Interviewer: The site has a tryptophan on the edge strand of a sheet, close to a helix. What surrounds it on PaaD, this phenylacetic acid degradation protein from Actinomycetota?

The target sequence is MGNAIRPRINRTMGGSQEIADAAAAAKFAGDRNAHVMGIIVFAVTPESTTVEMTVLKSMANGLNVCRGGVVFALADRAMAFASSARGGTNLASNASIEWLAPARVGDRLVAEASKTHHQGRTGLCGVVVSGPDGVVAVLHGETEHISDEGPVSQ

The starting 68-residue minibinder is DDDDVDEVIEVSFTVGGKMEVTITIEVSASGRVSATVRRRPVNDDDPPDVDVVDDVIVAVVMLLLDVF

Predicted complex (target, then binder):
């Protein structure tokens, strides 16, 4: 049996950050909605992901205010990236969002998602969406790890 | 209380027969808006396309927010 959990004598330095980078790249490559929304993955760690998006006219109502559902989609996508940073497939089983301020056409929105806790297959994640004038929305979510299969975990 | 919940709308639906979704929108007396979205696969072994589910959820959230 030997070192079954450590099968190599000289384990490489491909650690949790390398897995997070690969997971984010693979997830972004397959995420059509992120491309359509113009989402850019800005920073990745094993515990957090920061994405950004510019509010387009097509995302807004007639008063140039970004629709609340788009703000939700951005926050939810940020959580999805953060929850997948260790590989596998994770589902956001519960999310609560509070819209705190309007976002307007042309605004650059930054969504910062952080994993705040995990126990077993359940993770907790917080997301803050910010624009040029401060916080636009805050989301809190629960994630469930539902499969080890995914672009990176294999 | 000063900022009690004033209005609540809750809808539940299934996307493609594969994902149960419940969306609750609350508006407080001061006009603050929040939402809770729950997602539960109907069958853990056959999860749906997340992008399709998310598109539906976003559309429903936008529709519900227009009620207010």
């Amino acid at each position: 049996m030997g070192n079954a959990i450590r099968p190599r004598i000289n384990r490489t330095m491909g650690g949790s950050q390398e897995i997070a980078d690969a997971a984010a790249a693979a997830k972004f490559a397959g995420d059509r909605n992120a491309h359509v929304m113009g989402i850019i993955v800005f920073a990745v760690t094993p515990e957090s992901t920061t994405v950004e998006m510019t509010v387009l006219k097509s995302m807004a109502n007639g008063l140039n205010v970004c629709r609340g559902g788009v703000v939700f989609a951005l926050a939810d996508r940020a959580m999805a990236f953060a929850s997948s940073a260790r590989g596998g497939t994770n589902l956001a089983s519960n999310a609560s969002i509070e819209w705190l301020a309007p976002a307007r056409v042309g605004d650059r929105l930054v969504a910062e998602a952080s994993k705040t806790h995990h126990q077993g297959r359940t993770g907790l994640c917080g997301v803050v969406v910010s624009g040029p004038d401060g916080v636009v929305a805050v989301l809190h979510g629960e994630t469930e790890h539902i499969s080890d299969e995914g672009p990176v975990s294999q | 209380d000063d900022d009690d919940v004033d209005e609540v709308i809750e809808v539940s639906f299934t996307v493609g027969g594969k994902m149960e979704v419940t969306i609750t929108i609350e508006v407080s007396a001061s006009g603050r808006v929040s939402a809770t979205v729950r997602r539960r696969p109907v069958n853990d072994d056959d999860p749906p396309d997340v992008d399709v589910v998310d598109d539906v959820i976003v559309a429903v959230v936008m529709l519900l927010l227009d009620v207010f």

Designer: Nothing here is measured at the bench, so every structure and every outcome is a computed prediction. That tryptophan is the target's Trp99. The binder's third strand pairs with its strand, through backbone hydrogen bonds at Ser93, Ala95, Ile97 and Trp99. The binder's helix lies along the target helix bearing Gly68, Gly69, Phe72, Asp76 and Arg77, and reaches the target's Asn33. Each mutant is compared with the parent sequence, meaning the best design so far.

Interviewer: What does Leu65→Ala do in the binder's helix?

Designer: Predicted binding is weaker. Leu65 rests against the target's Gly68 and Trp99, while alanine reaches only the tryptophan. Glycine has no side chain, so the longer leucine probably fills space that alanine leaves empty.

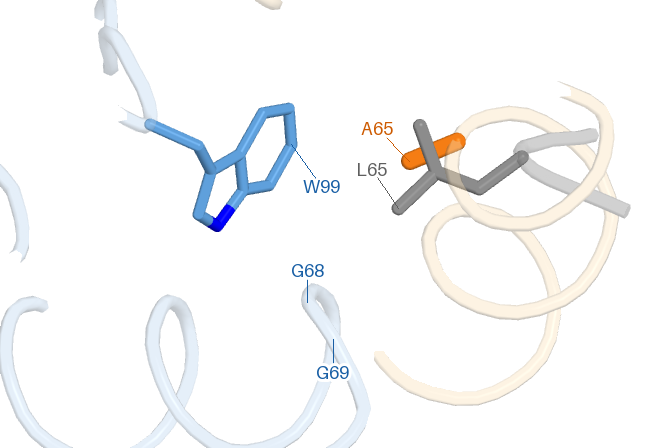
Leu65→Ala near Gly68, Gly69 and Trp99, with the old side chain in gray, the new one in orange and the target's residues in blue. The close-ups each come from a single predicted structure, whose polar contacts are dashed; only those that persist from model to model count as bonds in the text.

Interviewer: And Val37→Glu, on the pairing strand?

Designer: Predicted affinity decreases. The backbone bond to the target's Ala95 survives, but valine's contact with Phe72 goes. Glutamate lies against Asn94 and Ala95 instead, with its charge near the target's Asp76. Trading a nonpolar contact for repulsion is the likely cost.

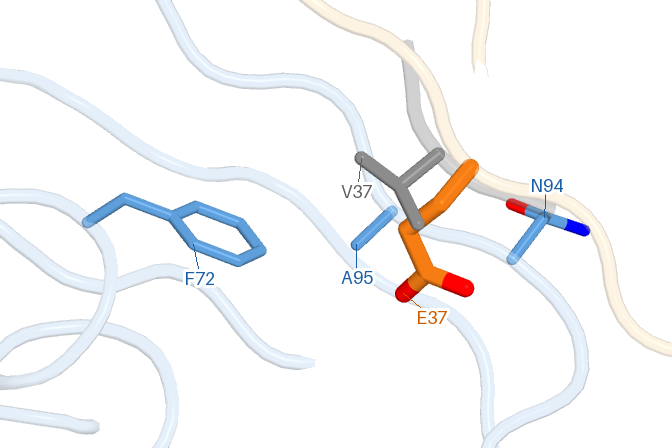
Val37→Glu with the target's Phe72, Asn94 and Ala95.

Interviewer: What about its neighbour, with Arg38→Pro?

Designer: This mutant is less likely to bind, by the model. Both residues only graze the target's Ser93 and Asn94, so the contacts don't explain it. Proline lacks a backbone NH and suits strands poorly, so it may unsettle the binder's own sheet.

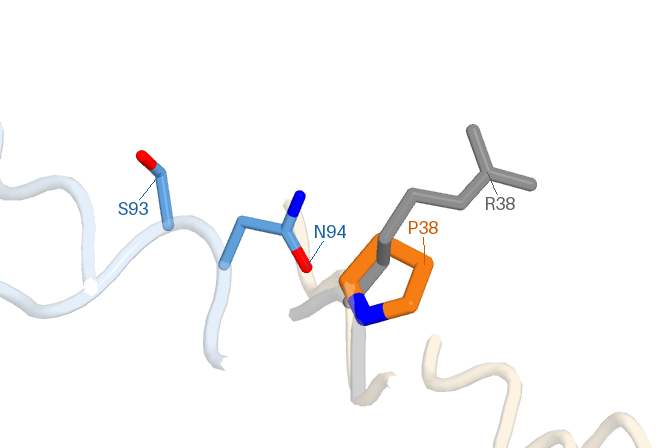
Arg38→Pro beside the target's Ser93 and Asn94.

Interviewer: How does Ala35→Asn fare?

Designer: The modelled interaction gets far weaker. Ala35 makes a backbone bond with the target's Ile97 and sets its methyl group against Trp99. With asparagine the binder has no reliable placement, so there are no new contacts to read. I suspect the space is too tight for a larger, polar group.

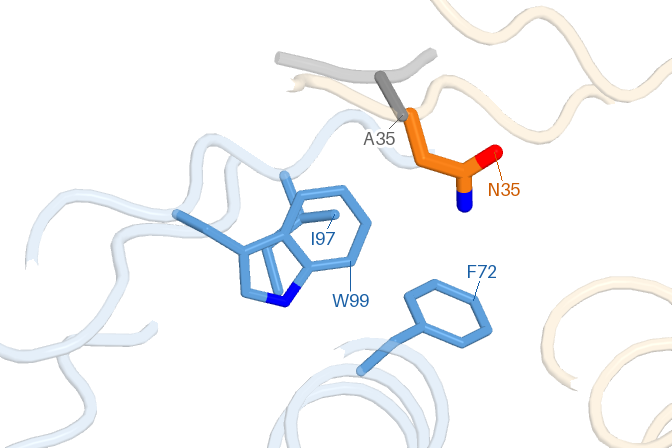
Ala35→Asn with the target's Phe72, Ile97 and Trp99.

Interviewer: Back on the helix, what comes of Asp54→Leu?

Designer: Predicted affinity increases. Asp54 forms a salt bridge with the target's Arg77 but also sits near the like-charged Asp76. Leucine packs against both and against Asn33, and the binder's Asp51 picks up contacts with the target's Arg32. Better packing and relief from repulsion seem to outweigh the lost bridge. Leu54 joins the parent sequence.

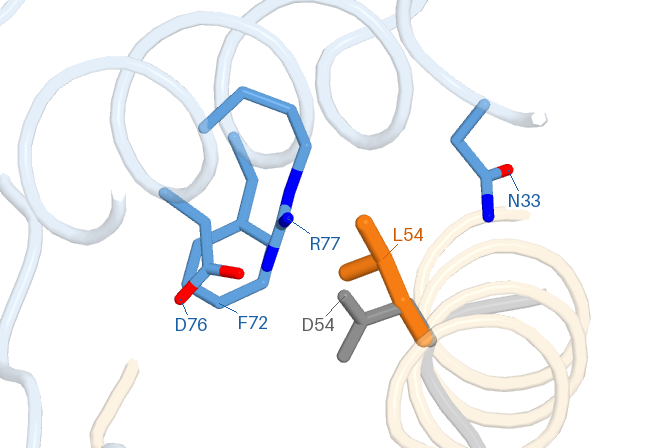
Asp54→Leu among the target's Asn33, Phe72, Asp76 and Arg77.

Interviewer: And Asp51→Pro, a turn earlier?

Designer: That mutation is expected to reduce affinity. Although Asp51 is near the target's negative Asp31, it forms a salt bridge with Arg32 and hydrogen-bonds to that residue's backbone. Proline merely brushes Arg32 and Asn33. It has neither a polar side chain nor a backbone NH, so lost hydrogen bonding is a plausible cause.

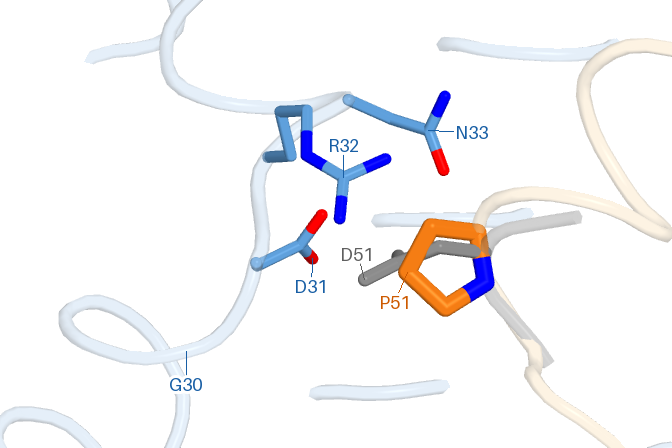
Asp51→Pro beside the target's Asp31, Arg32 and Asn33.

Interviewer: What happens with Ala35→Phe?

Designer: Predicted binding is much weaker. Phenylalanine keeps the backbone bond to the target's Ile97 and still touches Trp99, but the binder's Val33 loses both its backbone bond and its packing with that tryptophan. The ring appears to prise the end of the strand away. Taken with asparagine, this suggests a limit on size, whatever the polarity.

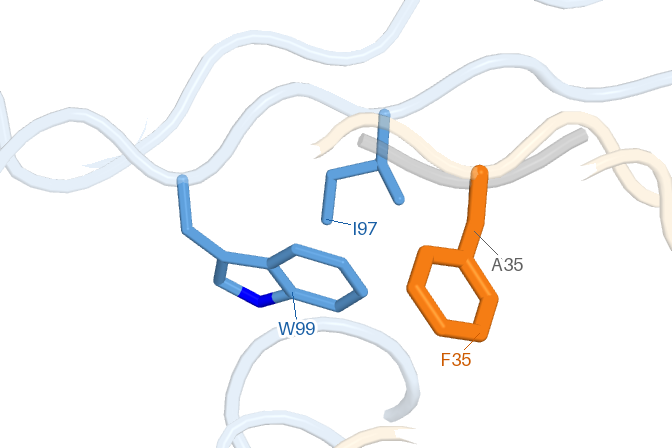
Ala35→Phe with the target's Ile97 and Trp99.

Interviewer: What about Asp66→Glu, near the end of the helix?

Designer: Predicted affinity is about the same. Asp66 has no consistent contact in this parent, whereas the longer glutamate forms a salt bridge with the target's Arg67. Charge pairs at an interface's edge often add little, because water competes for them. The parent keeps aspartate.

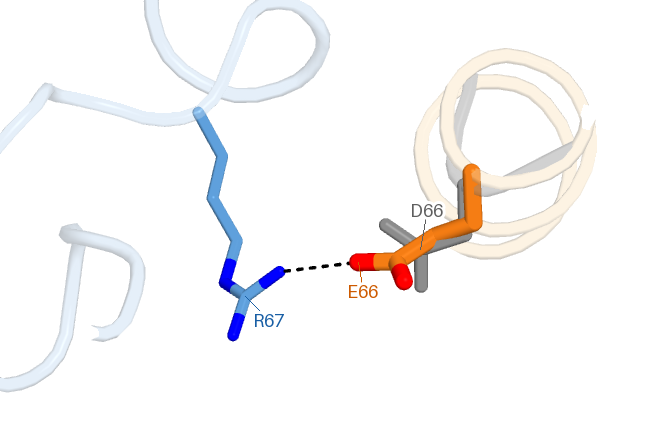
Asp66→Glu with the target's Arg67.

Interviewer: How do Pro41→Gly and Val61→Ala behave together?

Designer: The double mutant is far less likely to bind, by the model. Pro41 only skims the target's Leu91, and glycine makes no lasting contact. Val61 packs against the target's Gly69 and Trp99, while alanine hardly reaches Gly69. The binder's tail gains contacts with Trp99 and Leu100, but Asp51 and Leu54 lose some at the helix's other end. A cavity at 61 could be responsible, as could glycine's flexibility, and this pair cannot separate them.

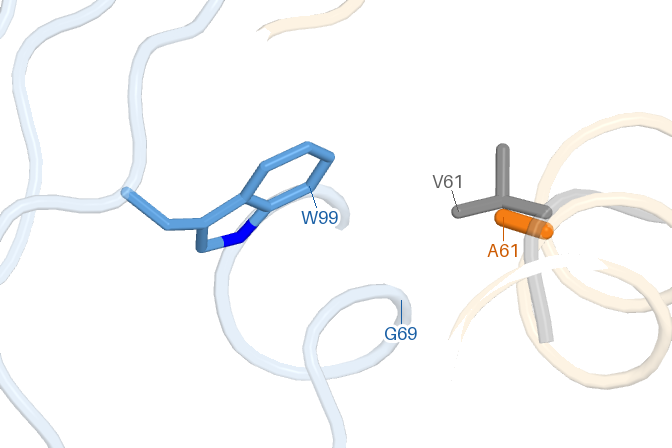
Val61→Ala with the target's Gly69 and Trp99.

Interviewer: And Ala35→Gln with Leu65→Ser?

Designer: Predicted affinity decreases sharply. Both original residues lie against the target's Trp99, and the mutant yields no trustworthy arrangement of the two chains. Enlarging 35 and shortening 65 each echo earlier losses, but I cannot divide the blame here.

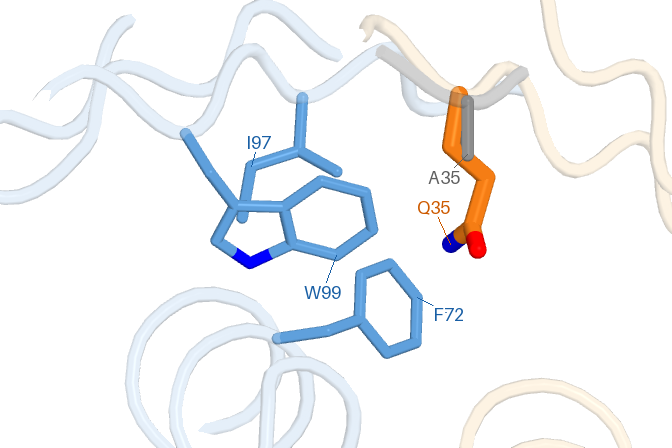
Ala35→Gln with the target's Phe72, Ile97 and Trp99.

Interviewer: Farther along the strand, what does Arg39→Tyr do?

Designer: The modelled interaction gets much weaker. Arg39 forms a salt bridge with the target's Asp76, touches Ala92 and makes a backbone bond with Ser93. Tyrosine keeps that bond and lies across Ala92, Ser93 and Asn94, but cannot supply the charge. The binder's Val58 also loses touch with the target's Gly69. The bridge to Asp76 seems worth more than the added packing.

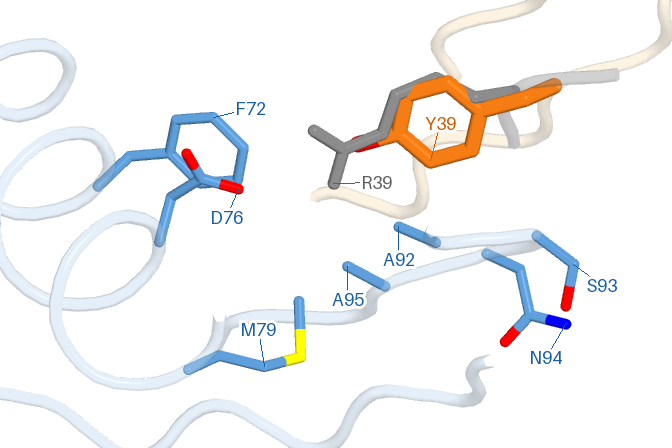
Arg39→Tyr near the target's Asp76, Ala92, Ser93 and Asn94.

Interviewer: What about Arg39→Val together with Met62→Ile?

Designer: The pair is expected to reduce affinity greatly. In the parent, Arg39 pairs with the target's Asp76 and Met62 leans on Arg67, but the mutant cannot be placed with any certainty. Losing the positive charge fits the tyrosine result, though isoleucine may contribute too.

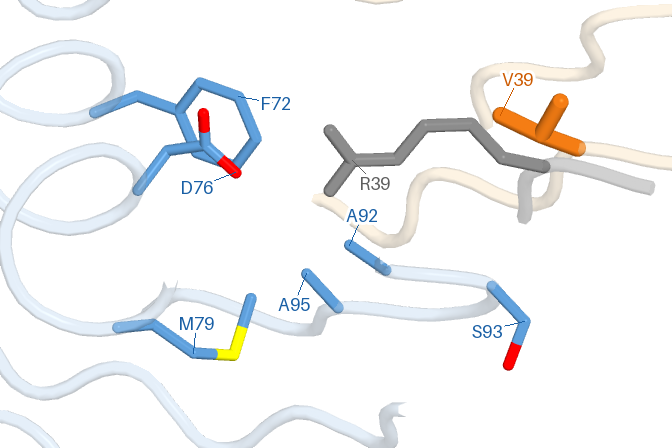
Arg39→Val near the target's Phe72, Asp76 and Ser93.

Interviewer: And Ser34→Trp?

Designer: Predicted binding is essentially unchanged, and serine stays. Either residue rests against the target's Glu98. Side chains alternate between the faces of a strand, so 34 points the opposite way from 35 and presumably has room for bulk without profiting from it.

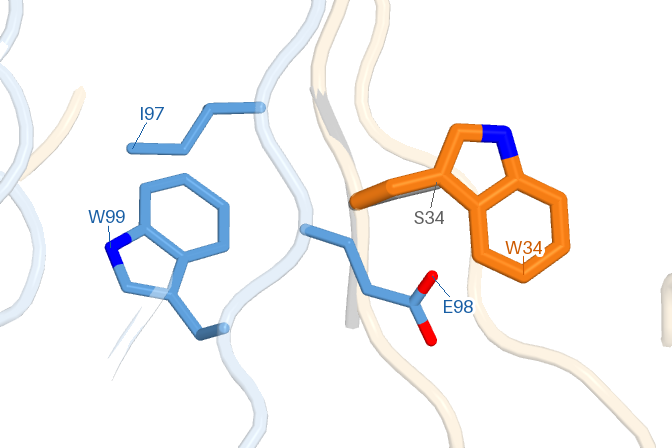
Ser34→Trp beside the target's Ile97, Glu98 and Trp99.

Interviewer: How does Thr36→Ile with Val61→Ile turn out?

Designer: Predicted binding is stronger. Thr36 gives up its hydrogen bond to the target's Ser96, and isoleucine there makes only glancing contact with Ala95 and Ser96. Ile61 keeps valine's contacts with Gly69 and Trp99 and also reaches Phe72. Fuller packing between those two aromatic rings is an appealing explanation, but neither mutation is tested alone. Both pass into the parent sequence.

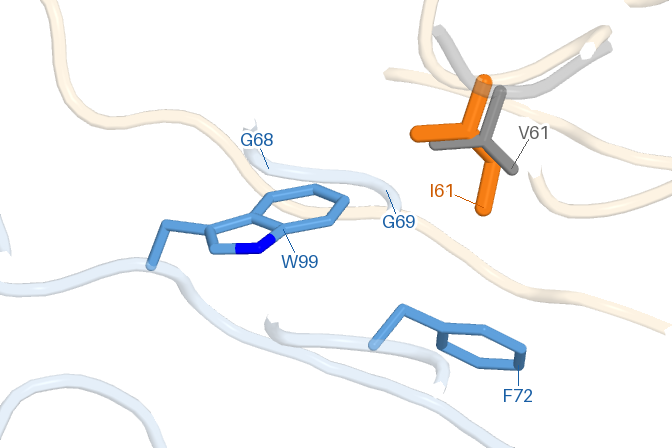
Val61→Ile with the target's Gly68, Gly69, Phe72 and Trp99.

Interviewer: In that background, what does Leu54→Asp do?

Designer: The modelled interaction gets weaker. Leucine now touches the target's Asn33, Phe72, Ala73, Asp76 and Arg77. Aspartate exchanges that packing for the Arg77 salt bridge and renewed repulsion from Asp76. This agrees with the forward mutation and suggests that a nonpolar residue suits the spot despite the charges around it. Leucine stays.

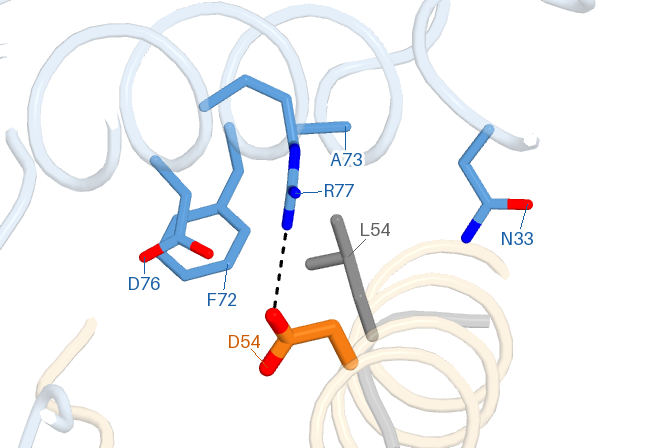
Leu54→Asp among the target's Asn33, Phe72, Ala73, Asp76 and Arg77.

Interviewer: And Asp49→Glu, in the loop before the helix?

Designer: Predicted affinity holds roughly level, so the parent is unchanged. Aspartate scarcely meets the target's Arg32, and glutamate finds no regular partner. The position seems too peripheral for the extra length to matter.

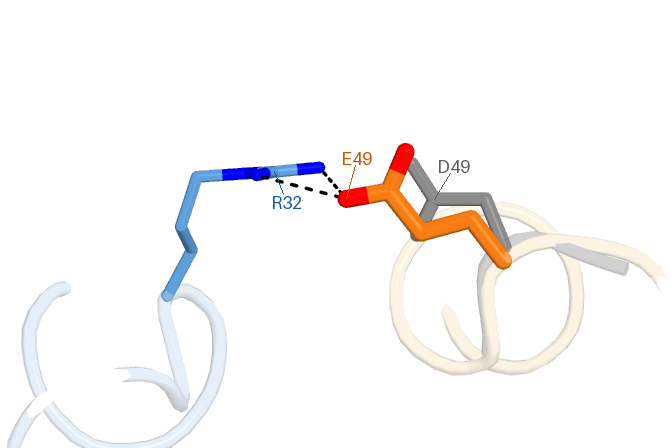
Asp49→Glu near the target's Arg32.

Interviewer: What comes of Met62→Asn?

Designer: This mutant is more likely to bind, by the model. Like methionine, asparagine packs against the target's Arg67, and it adds a hydrogen bond to the backbone of Gly69. Glycine leaves its backbone accessible, so a short polar side chain can reach it, which probably accounts for the gain. Asn62 is carried forward.

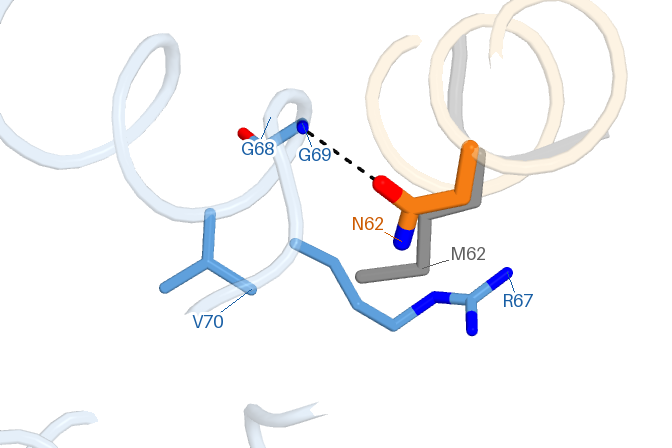
Met62→Asn beside the target's Arg67, Gly68, Gly69 and Val70.

Interviewer: What does Asp51→Ser do?

Designer: The modelled interaction stays about as strong. Asp51 contacts the target's Arg32 and Asn33, with its charge near Asp31. Serine removes that repulsion and hydrogen-bonds to Asn33 through both backbone and side chain, but the Arg32 contacts go, as does the salt bridge from the binder's Asp55 to Arg32. These effects may cancel. Set beside proline, serine suggests that hydrogen bonding matters more here than charge. The parent retains Asp51.

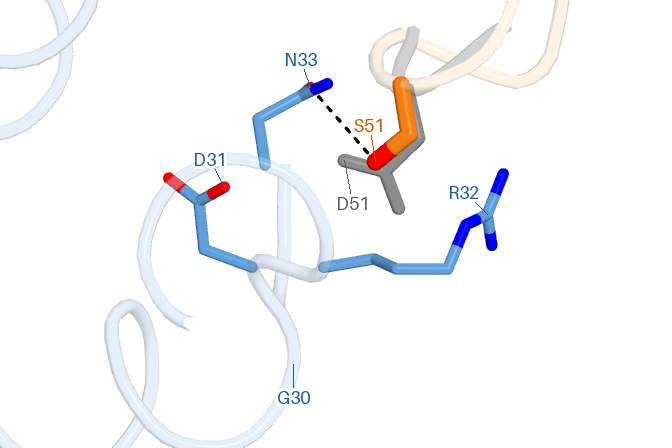
Asp51→Ser beside the target's Asp31, Arg32 and Asn33.

Interviewer: And Asp51→Ser combined with Val58→Thr?

Designer: Predicted binding shows no real change, and neither mutation is kept. Ser51 again bonds to the target's Asn33, this time also touching Arg32. Thr58 preserves valine's contact with Gly69 and adds Val70. Threonine has nearly the shape of valine, which may be why it is tolerated.

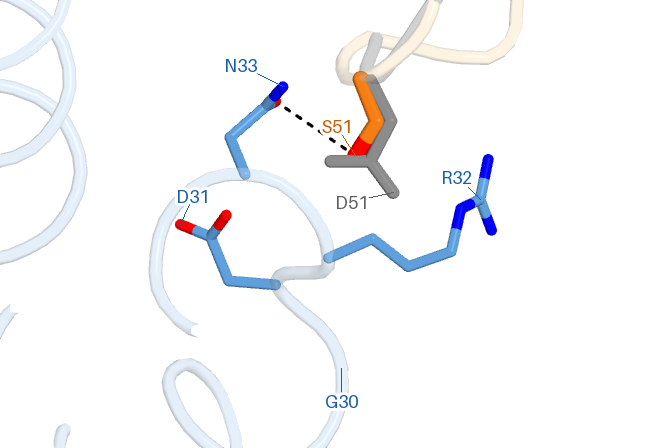
Asp51→Ser, from the double mutant, near the target's Gly30, Asp31, Arg32 and Asn33.

Interviewer: Which design comes out best overall?

Designer: The one carrying Thr36→Ile, Asp54→Leu, Val61→Ile and Met62→Asn. Its predicted binding is far stronger than the starting design's, and its interface is modelled with confidence.

Its sequence is DDDDVDEVIEVSFTVGGKMEVTITIEVSASGRVSAIVRRRPVNDDDPPDVDVVLDVIVAVINLLLDVF

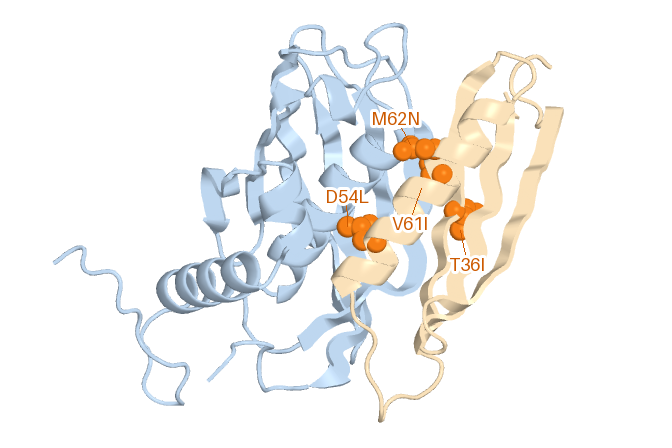
The whole final complex, with the target in pale blue, the binder in pale orange and the side chains that differ from the start as orange spheres.

Interviewer: So what does this target want from a binder?

Designer: The predictions favor a strand that pairs with the target's edge from Ser93 to Trp99, through binder positions 33, 35, 37 and 39. They prefer a small alanine at 35 against Trp99, a nonpolar valine at 37 against Phe72, and arginine at 39 to meet Asp76.

On the binder's helix, they favor nonpolar side chains large enough to cover the target's surface: leucine at 54, leucine at 65 and probably isoleucine at 61, which only ever changes alongside another mutation. Hydrogen-bonding residues do well at the margins, with asparagine at 62 for the Gly69 backbone and aspartate or serine at 51 for Arg32 and Asn33. Positions 34, 49 and 66 tolerate the substitutions tried.

The predictions argue against bulk at 35, negative charge near the target's Asp76, loss of Arg39, smaller side chains where the helix meets Trp99, and proline at 38 or 51.